# Editing a nanobody against Cmr5

The starting design is a 122-residue nanobody modelled against a mostly helical face of the CRISPR system Cmr subunit Cmr5, from Thermaceae.

Target sequence: MRTRSQVWAQKAYEKVREAAKGEGRGEYRDMALKLPVLVRQAGLSQALAFVDSRGKEAHKALGNDLAQVLGYRDLRELAEAAREAELLQYLRLTREVLAAAEWFKRFAQALIEE

Starting design: EVQLLESGGGEVQPGGSLRLSCAASGFTFRRDLMSWYRQAPGKQREWVSTILTEAFIRYAESVKGRFTISRDNAKNTLYLQMSSLRAEDTAVYYCAKAEGPFATSDSDVESWGQGTLVTVKP

Structure prediction before any mutation:
């Protein structure tokens, strides 16, 4: 039986592997590398809003892929959950987003070249 | 079509070393998780090790410290350096293209090689 983190790793691997085939792979990689530090430094809600505000579709695709790995329809639904969460739920969501984002970063570094 | 061809098997004395190779073709090798499995006589095939990059390597507990997995993406080749070999390491060793980073069962393998026999004399 796989842990929740292992399930997220499997799904993140699949998303990053597909993203690596696309023309926006560099921008996808850039966002994947930045997201964990954005969440740690700016907090969950601000980090998600930052990703959602990007003009490049590959940056938004990273956010949507991460949201889907965590069981949300897309980034907007995840961001809404973050805005509506009470303190304990917000902290749990922050830890979950960070854990998933670290898998995206790891696989982006492995699968996507500059 | 995916092809995986193992080589480097043979007979060794206990404590000896062997290096297995797996030549890969038919897919984008550098993007895929690669694994070694082994099947001892009369036993089920078991997972040995998986690599994606030097920063993501996993080993079965029974081989940690004795086996080293590596890959050369320029040559599309997977390696298994085996040292401190024991009689219980006697098995057919299979190169495998794994489905995911924590895959360990036979059903989690997308493609298999033909196998190469390693015999450690008692």
């Amino acid at each position: 039986m796989r842990t929740r983190s292992q399930v997220w790793a499997q799904k993140a691997y699949e998303k990053v592997r597909e993203a690596a085939k696309g023309e926006g792979r560099g921008e996808y990689r850039d966002m994947a590398l930045k997201l964990p530090v954005l969440v740690r430094q700016a907090g969950l809600s601000q980090a998600l809003a930052f990703v959602d505000s990007r003009g490049k579709e590959a940056h938004k695709a990273l956010g949507n892929d991460l949201a889907q790995v965590l069981g949300y329809r897309d980034l907007r639904e995840l961001a809404e959950a973050a805005r509506e969460a009470e303190l304990l739920q917000y902290l749990r969501l922050t830890r979950e987003v960070l854990a998933a984002a670290e898998w995206f970063k790891r696989f982006a570094q492995a699968l996507i070249e500059e | 079509e995916v092809q995986l061809l193992e080589s480097g098997g043979g007979e060794v004395q206990p404590g000896g070393s062997l290096r297995l190779s797996c030549a890969a073709s038919g897919f984008t090798f550098r993007r895929d998780l690669m694994s070694w499995y082994r099947q001892a006589p009369g036993k089920q095939r078991e997972w040995v090790s998986t690599i994606l990059t030097e920063a993501f390597i996993r080993y079965a507990e029974s081989v940690k410290g004795r086996f080293t997995i590596s890959r050369d993406n320029a040559k599309n080749t997977l390696y298994l350096q085996m040292s401190s070999l024991r009689a219980e390491d006697t098995a057919v060793y299979y190169c495998a293209k794994a489905e995911g980073p924590f895959a360990t069962s036979d059903s989690d393998v997308e493609s298999w090689g033909q196998g190469t026999l390693v015999t450690v004399k008692p």

Residues are numbered sequentially along each chain, not by an antibody scheme. All structures and effects here come from comparing computed predictions, and none is measured.

All three binding loops reach the target. In CDR1, the binder's Leu33 rests on target Tyr13, while its Arg30 and Asp32 form salt bridges with target Glu113 and Arg17. In CDR2, Leu52 sits among target Tyr13, Phe107, Ala110 and Leu111, and Phe56 lies against target Trp103 and Arg106. In CDR3, Pro101 and Phe102 together cover target Gln6, Ala9, Gln10, Tyr13, Trp103 and Phe107.

In each round a script edits the parent, meaning the best binder so far.

## Round 1: position 102

The edit puts arginine in place of Phe102, whose ring lies against target Gln6, Ala9 and Trp103. In this binder, arginine is predicted to reduce binding, so the parent stays. The variant cannot be placed reliably on the target. A flexible, charged side chain is probably a poor substitute for a ring on this partly nonpolar patch.

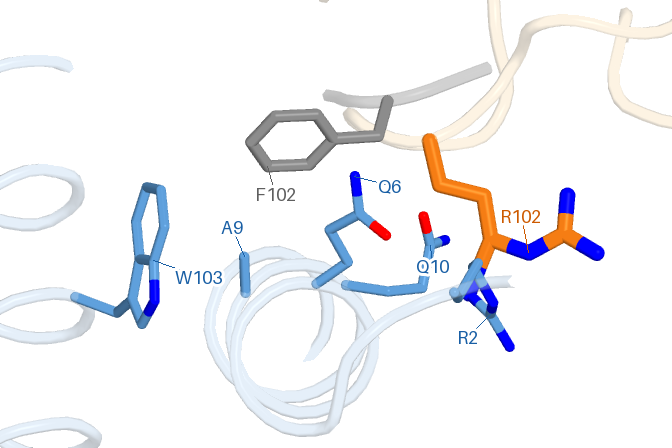
Arginine (orange) in place of Phe102 (gray), with target Gln6, Ala9 and Trp103 among the residues in blue. The close-ups each come from a single predicted structure, whose polar contacts are dashed; the text goes by what most predictions agree on, which may be fewer bonds.

## Round 2: position 30

Phenylalanine goes in place of Arg30, which leans on target Glu113 and pairs with its charge. The prediction is that this leaves binding about unchanged, and the parent is kept. The new ring finds no consistent partner, which suggests that the lost salt bridge contributes little.

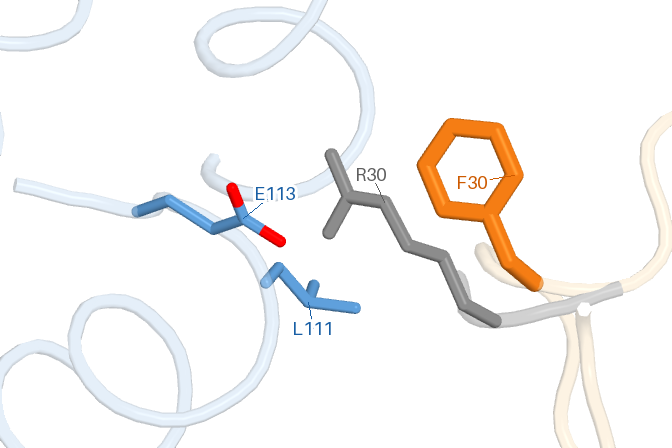
Phenylalanine in place of Arg30, with target Leu111 and Glu113.

## Round 3: position 53

Serine goes in place of Thr53, a CDR2 residue touching target Ala110. In the model, serine renders the binder stickier toward the target, and it is carried forward. Ser53 still touches Ala110, so the contacts do not explain the gain. Dropping a methyl group may let the loop settle more comfortably.

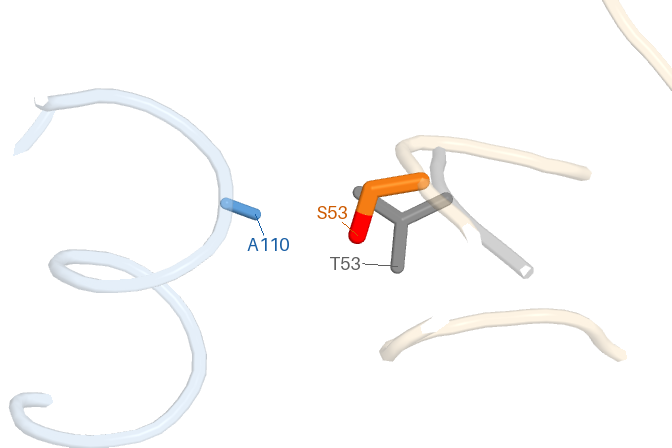
Serine in place of Thr53, with target Ala110.

## Round 4: position 103

This round puts glycine in place of the binder's Ala103, which only grazes target Arg2. For the glycine variant, predicted binding deteriorates, and the parent stands. The faint contact persists, so the cause may lie within CDR3: glycine could loosen the backbone next to Phe102.

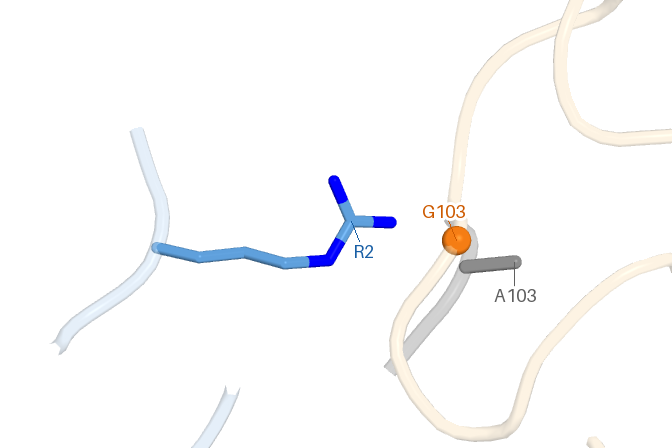
Glycine in place of Ala103, with target Arg2.

## Round 5: positions 30 and 102

Methionine goes in place of Arg30, which in this parent just brushes target Leu111 and Glu113, and arginine in place of Phe102, which covers target Gln6, Ala9 and Trp103. In this binder, the pair sharply reduces predicted binding and is dropped. No dependable binding arrangement emerges. Round 1 makes Arg102 a suspect, but the share due to methionine is unknown.

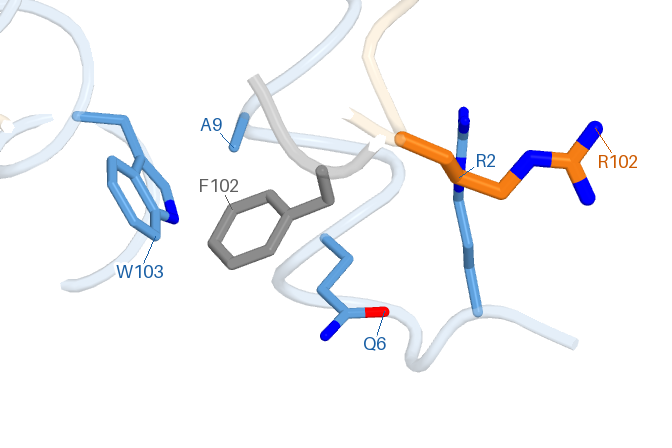
Arginine in place of Phe102, laid onto the earlier design's pose, with target Arg2, Gln6, Ala9 and Trp103.

## Round 6: position 52

The edit is tryptophan in place of Leu52, which nestles among target Tyr13, Phe107, Ala110 and Leu111. The expectation is that tryptophan greatly weakens binding, so leucine stays. The variant's position on the target is uncertain. The pocket is hydrophobic, but probably too small for a double ring.

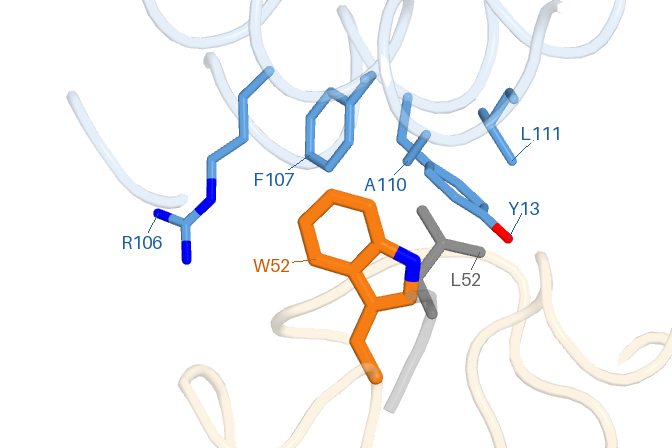
Tryptophan in place of Leu52, with target Tyr13, Phe107, Ala110 and Leu111.

## Round 7: positions 31 and 102

Asparagine goes in place of Arg31, which has a backbone hydrogen bond to target Tyr13, and glutamate in place of Phe102, the ring on target Gln6, Ala9 and Trp103. As modelled, these edits render the binder far less sticky, and neither is kept. The complex is too uncertain to read contacts from. A charge at 102 is again a plausible cause, though neither edit is tested alone.

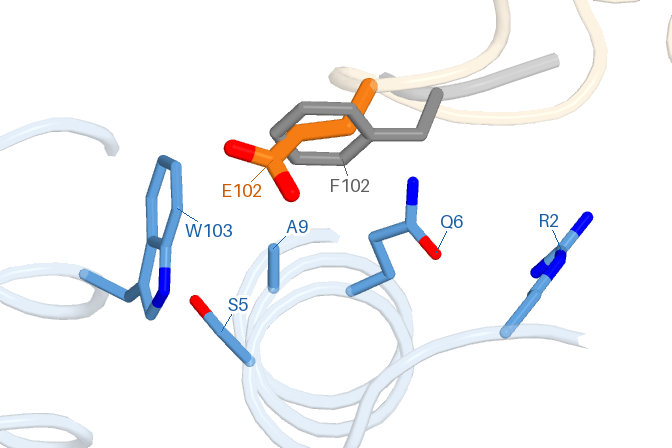
Glutamate in place of Phe102, with target Gln6, Ala9 and Trp103.

## Round 8: position 33

Proline goes in place of Leu33, which rests on the ring of target Tyr13. For the proline variant, computed binding deteriorates severely, and the parent remains. The model finds no convincing fit. Proline has less reach, lacks a backbone NH and restricts the chain, any of which could disturb CDR1.

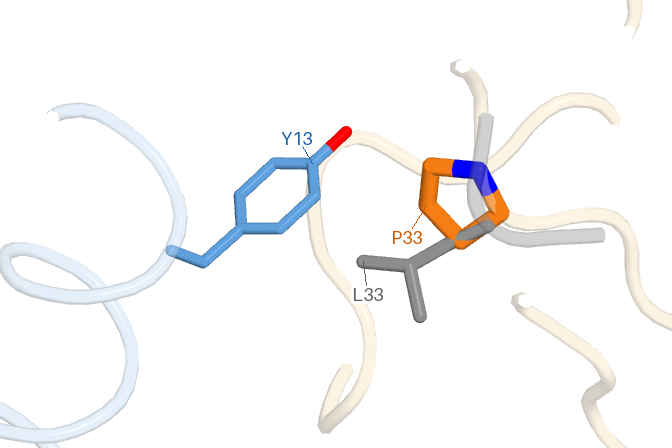
Proline in place of Leu33, with target Tyr13.

## Round 9: position 33

Next comes aspartate in place of Leu33, the same neighbour of target Tyr13. In this binder, aspartate is predicted to reduce binding greatly, so it is discarded. Again no trustworthy arrangement appears. Burying a carboxylate against an aromatic ring probably costs hydration while giving up nonpolar contact.

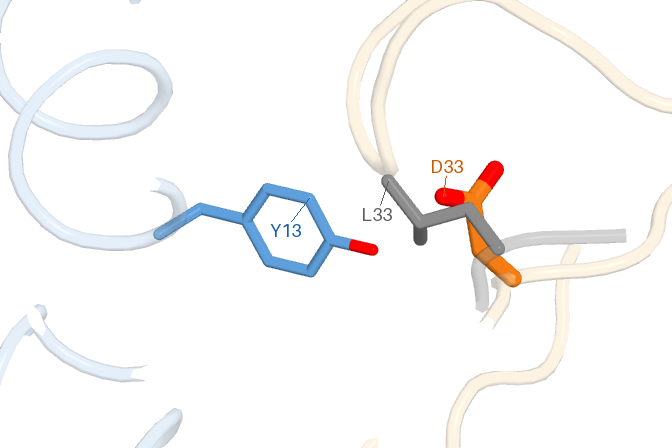
Aspartate in place of Leu33, with target Tyr13.

## Round 10: position 102

Glutamine goes in place of Phe102, which contacts target Gln6, Ala9 and Trp103. My guess from the prediction is that glutamine weakens binding, and the parent is retained.

Gln102 reaches Gln6 and Trp103 but not Ala9. Among other shifts, binder Phe56 leaves target Trp103 and binder Asp108 loses its salt bridge to target Arg2, while binder Arg31 and Ala55 gain contacts. Even an uncharged polar group seems unable to replace the ring's broad surface.

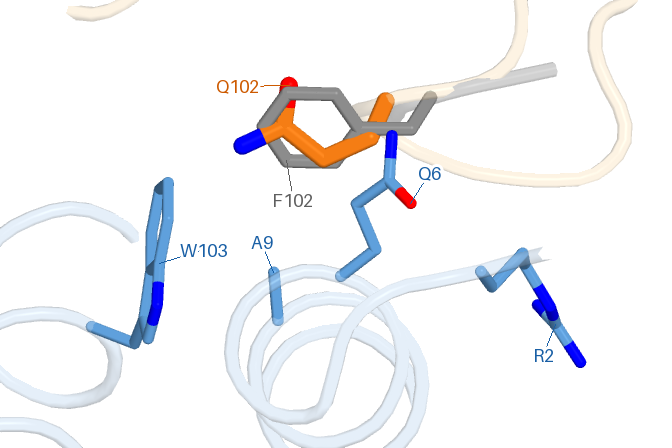
Glutamine in place of Phe102, with target Arg2, Gln6, Ala9 and Trp103.

## Round 11: positions 31 and 102

Tryptophan goes in place of both Arg31, with its backbone hydrogen bond to target Tyr13, and Phe102, which sits on target Gln6, Ala9 and Trp103. In the model, the pair leaves the binder about as sticky as before, so the parent stays.

Trp31 keeps the bond, adds another backbone bond to target Arg17 and spreads over Arg17, Ala20 and Lys21. Trp102 retains phenylalanine's partners, and binder Ala55 gains a backbone hydrogen bond to target Arg106. The edits may each be neutral or may cancel; extra contacts do not guarantee a gain.

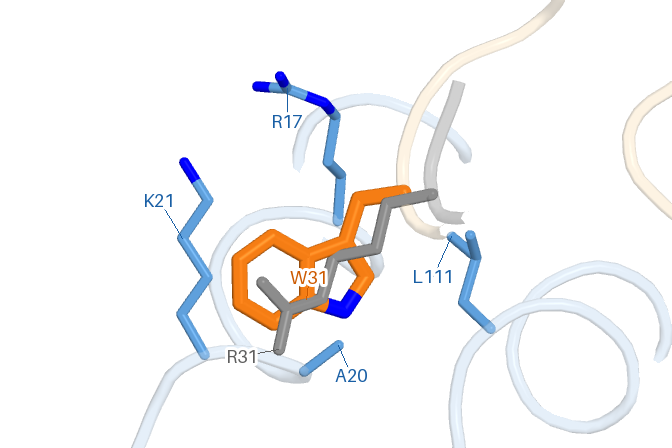
Tryptophan in place of Arg31, with target Arg17, Ala20 and Lys21.

## Round 12: position 32

The edit puts tyrosine in place of Asp32, the salt-bridge partner of target Arg17. For the tyrosine variant, predicted binding improves, and it becomes the parent.

Tyr32 lies against Arg17, the binder's Lys97 is no longer near that like charge, and its Leu52 loses touch with target Tyr13. A ring against arginine may be worth more than an ion pair competing with water, and reduced repulsion could also help.

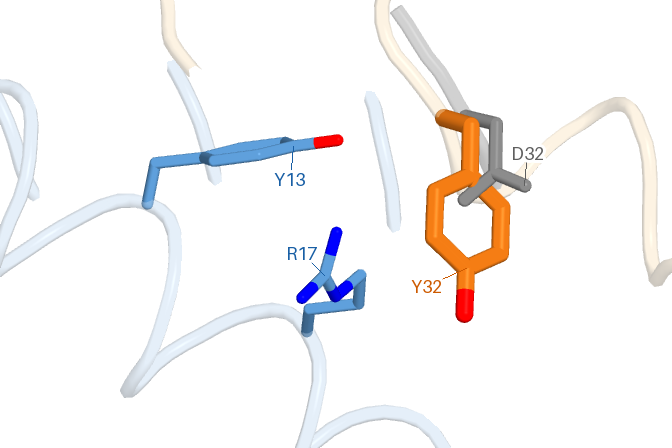
Tyrosine in place of Asp32, with target Tyr13 and Arg17.

## Round 13: position 52

Tyrosine goes in place of Leu52, now touching target Phe107, Ala110 and Leu111. In this binder, tyrosine sharply reduces modelled binding and is not kept. The variant has no well-defined seat on the target. As with tryptophan, a large rigid ring probably crowds the pocket.

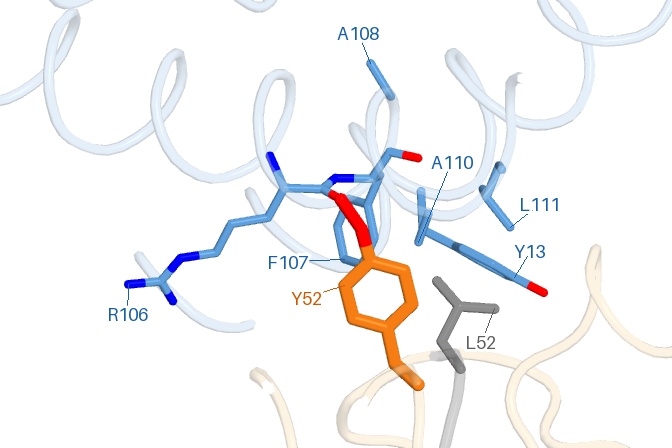
Tyrosine in place of Leu52, with target Tyr13, Phe107, Ala110 and Leu111.

## Round 14: position 102

This round tries asparagine in place of Phe102, still against target Gln6, Ala9 and Trp103. The prediction is that asparagine weakens binding, so phenylalanine stays. Asn102 touches target Arg2 and Gln6 and hydrogen-bonds to the Gln6 backbone, but gives up Ala9 and Trp103. The new bond apparently does not repay the lost nonpolar contact.

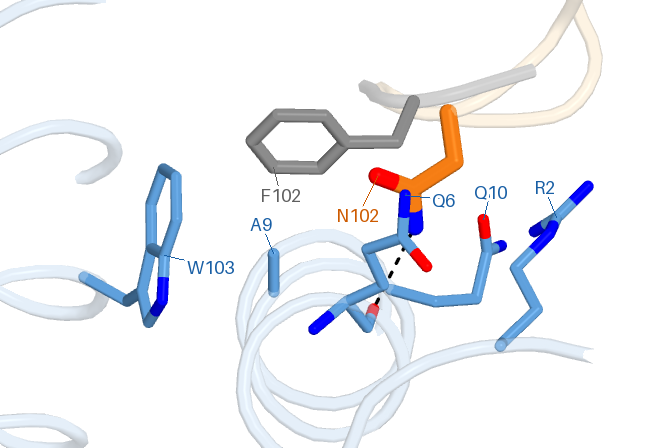
Asparagine in place of Phe102, with target Arg2, Gln6, Ala9 and Trp103.

## Round 15: position 52

Asparagine goes in place of Leu52, amid target Phe107, Ala110 and Leu111. As computed, the edit renders the binder far less sticky, and the parent stands. No reliable complex is obtained. Asparagine is much nearer leucine's size than the rings are, which suggests that the pocket needs nonpolar character as well as fit.

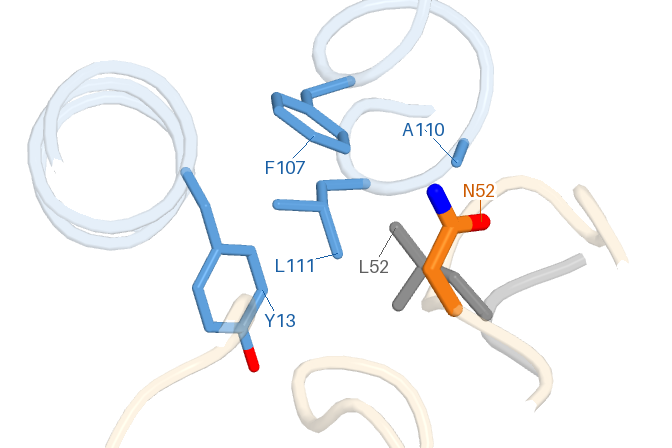
Asparagine in place of Leu52, laid onto the earlier design's pose, with target Tyr13, Phe107, Ala110 and Leu111.

## Round 16: position 33

Alanine goes in place of Leu33, which now meets target Tyr13 through both its side chain and a backbone hydrogen bond. For the alanine variant, binding is expected to deteriorate, and leucine is retained.

The hydrogen bond survives, but the side-chain contact disappears. Binder Leu52 also loses target Leu111, and binder Pro101 loses target Ala9 and Gln10. Leucine's bulk thus seems to help seat the neighbouring loops.

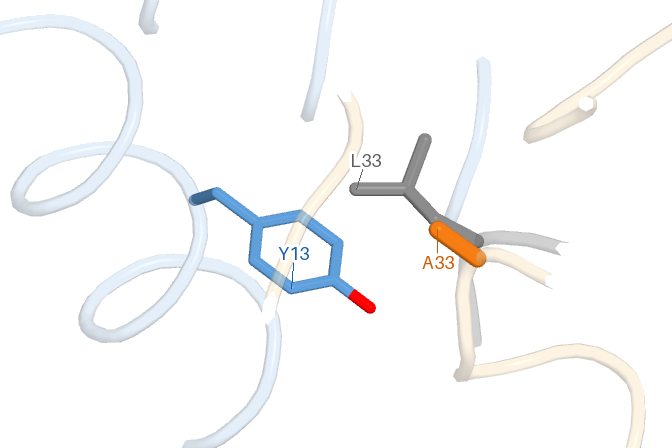
Alanine in place of Leu33, with target Tyr13.

## Round 17: position 31

The edit is tyrosine in place of Arg31, which now lies along target Arg17 and Lys21 and has its backbone bond to target Tyr13. In this binder, tyrosine boosts predicted binding and is carried forward.

Tyr31 keeps those contacts and adds target Ala20. Binder Leu52 regains Tyr13 and binder Ala55 forms a backbone hydrogen bond to target Arg106, while binder Arg30 loses a bond to the backbone of target Ala110. Removing a positive charge beside two others may help. Yet tryptophan does the same in round 11 without a net gain, so either the ring's fit matters or the accompanying edit masks a benefit there.

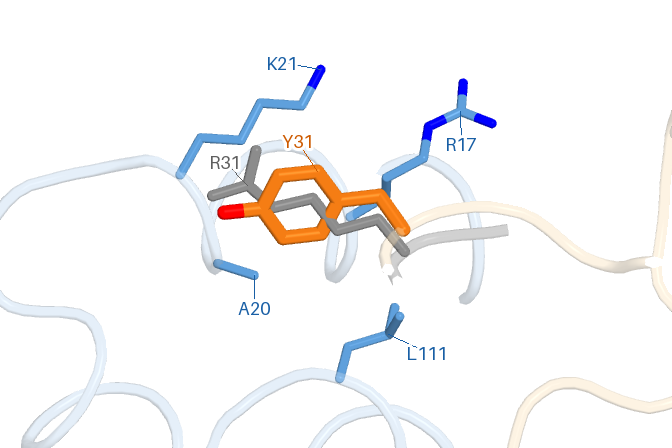
Tyrosine in place of Arg31, with target Arg17, Ala20 and Lys21.

## Round 18: positions 55 and 103

Leucine goes in place of Ala55, which touches target Ala110 and has a backbone hydrogen bond to target Arg106, and valine in place of Ala103, which skims target Arg2. The expectation is that the pair strengthens binding, and both edits are kept.

Leu55 holds the bond and rests on target Gln109 instead of Ala110. Val103 only brushes target Gln10, and binder Asp108 loses its salt bridge to Arg2. Leucine may add useful surface and valine may stiffen CDR3, but neither can be credited separately.

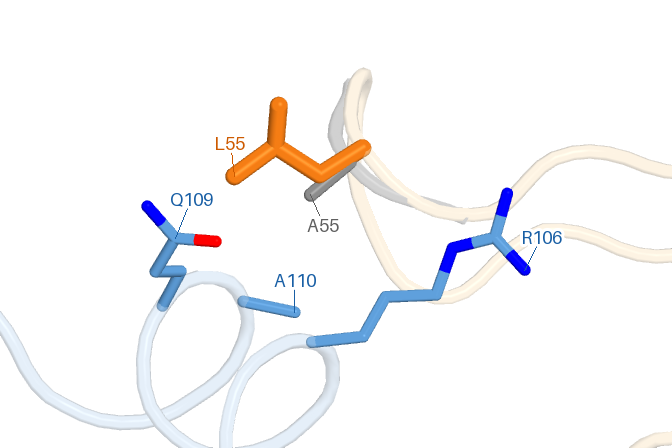
Leucine in place of Ala55, with target Arg106, Gln109 and Ala110.

## The final design and what Cmr5 wants

The best design is the round 18 variant, carrying Tyr31, Tyr32, Ser53, Leu55 and Val103. It is predicted to bind far better than the start, and its interface is modelled with confidence.

Final design: EVQLLESGGGEVQPGGSLRLSCAASGFTFRYYLMSWYRQAPGKQREWVSTILSELFIRYAESVKGRFTISRDNAKNTLYLQMSSLRAEDTAVYYCAKAEGPFVTSDSDVESWGQGTLVTVKP

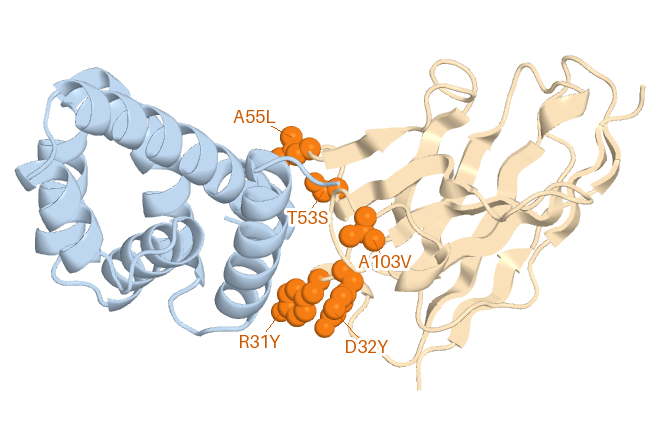
The final complex, with the target pale blue, the binder pale orange and the side chains that differ from the start as orange spheres.

The predictions favor a nonpolar core built on binder positions 33, 52 and 102. Leucine at 33 covers target Tyr13, and proline, aspartate and alanine all do worse. Leucine at 52 fits among target Tyr13, Phe107, Ala110 and Leu111, where large rings and polar asparagine fare very poorly. Position 102 favors an aromatic ring over target Ala9 and Trp103: phenylalanine, or possibly tryptophan. The binder's Phe56 and Pro101 extend this core, though no edit tests them.

The predicted gains come around that core. Tyrosines at binder positions 31 and 32 suit the surface around target Arg17 better than the original charged residues, serine is preferred to threonine at 53, and Leu55 with Val103 is favored as a pair. The starting salt bridges appear dispensable. The predictions argue against glycine at 103, against changing the bulk at 33 or 52, and against putting charged or amide side chains into the core.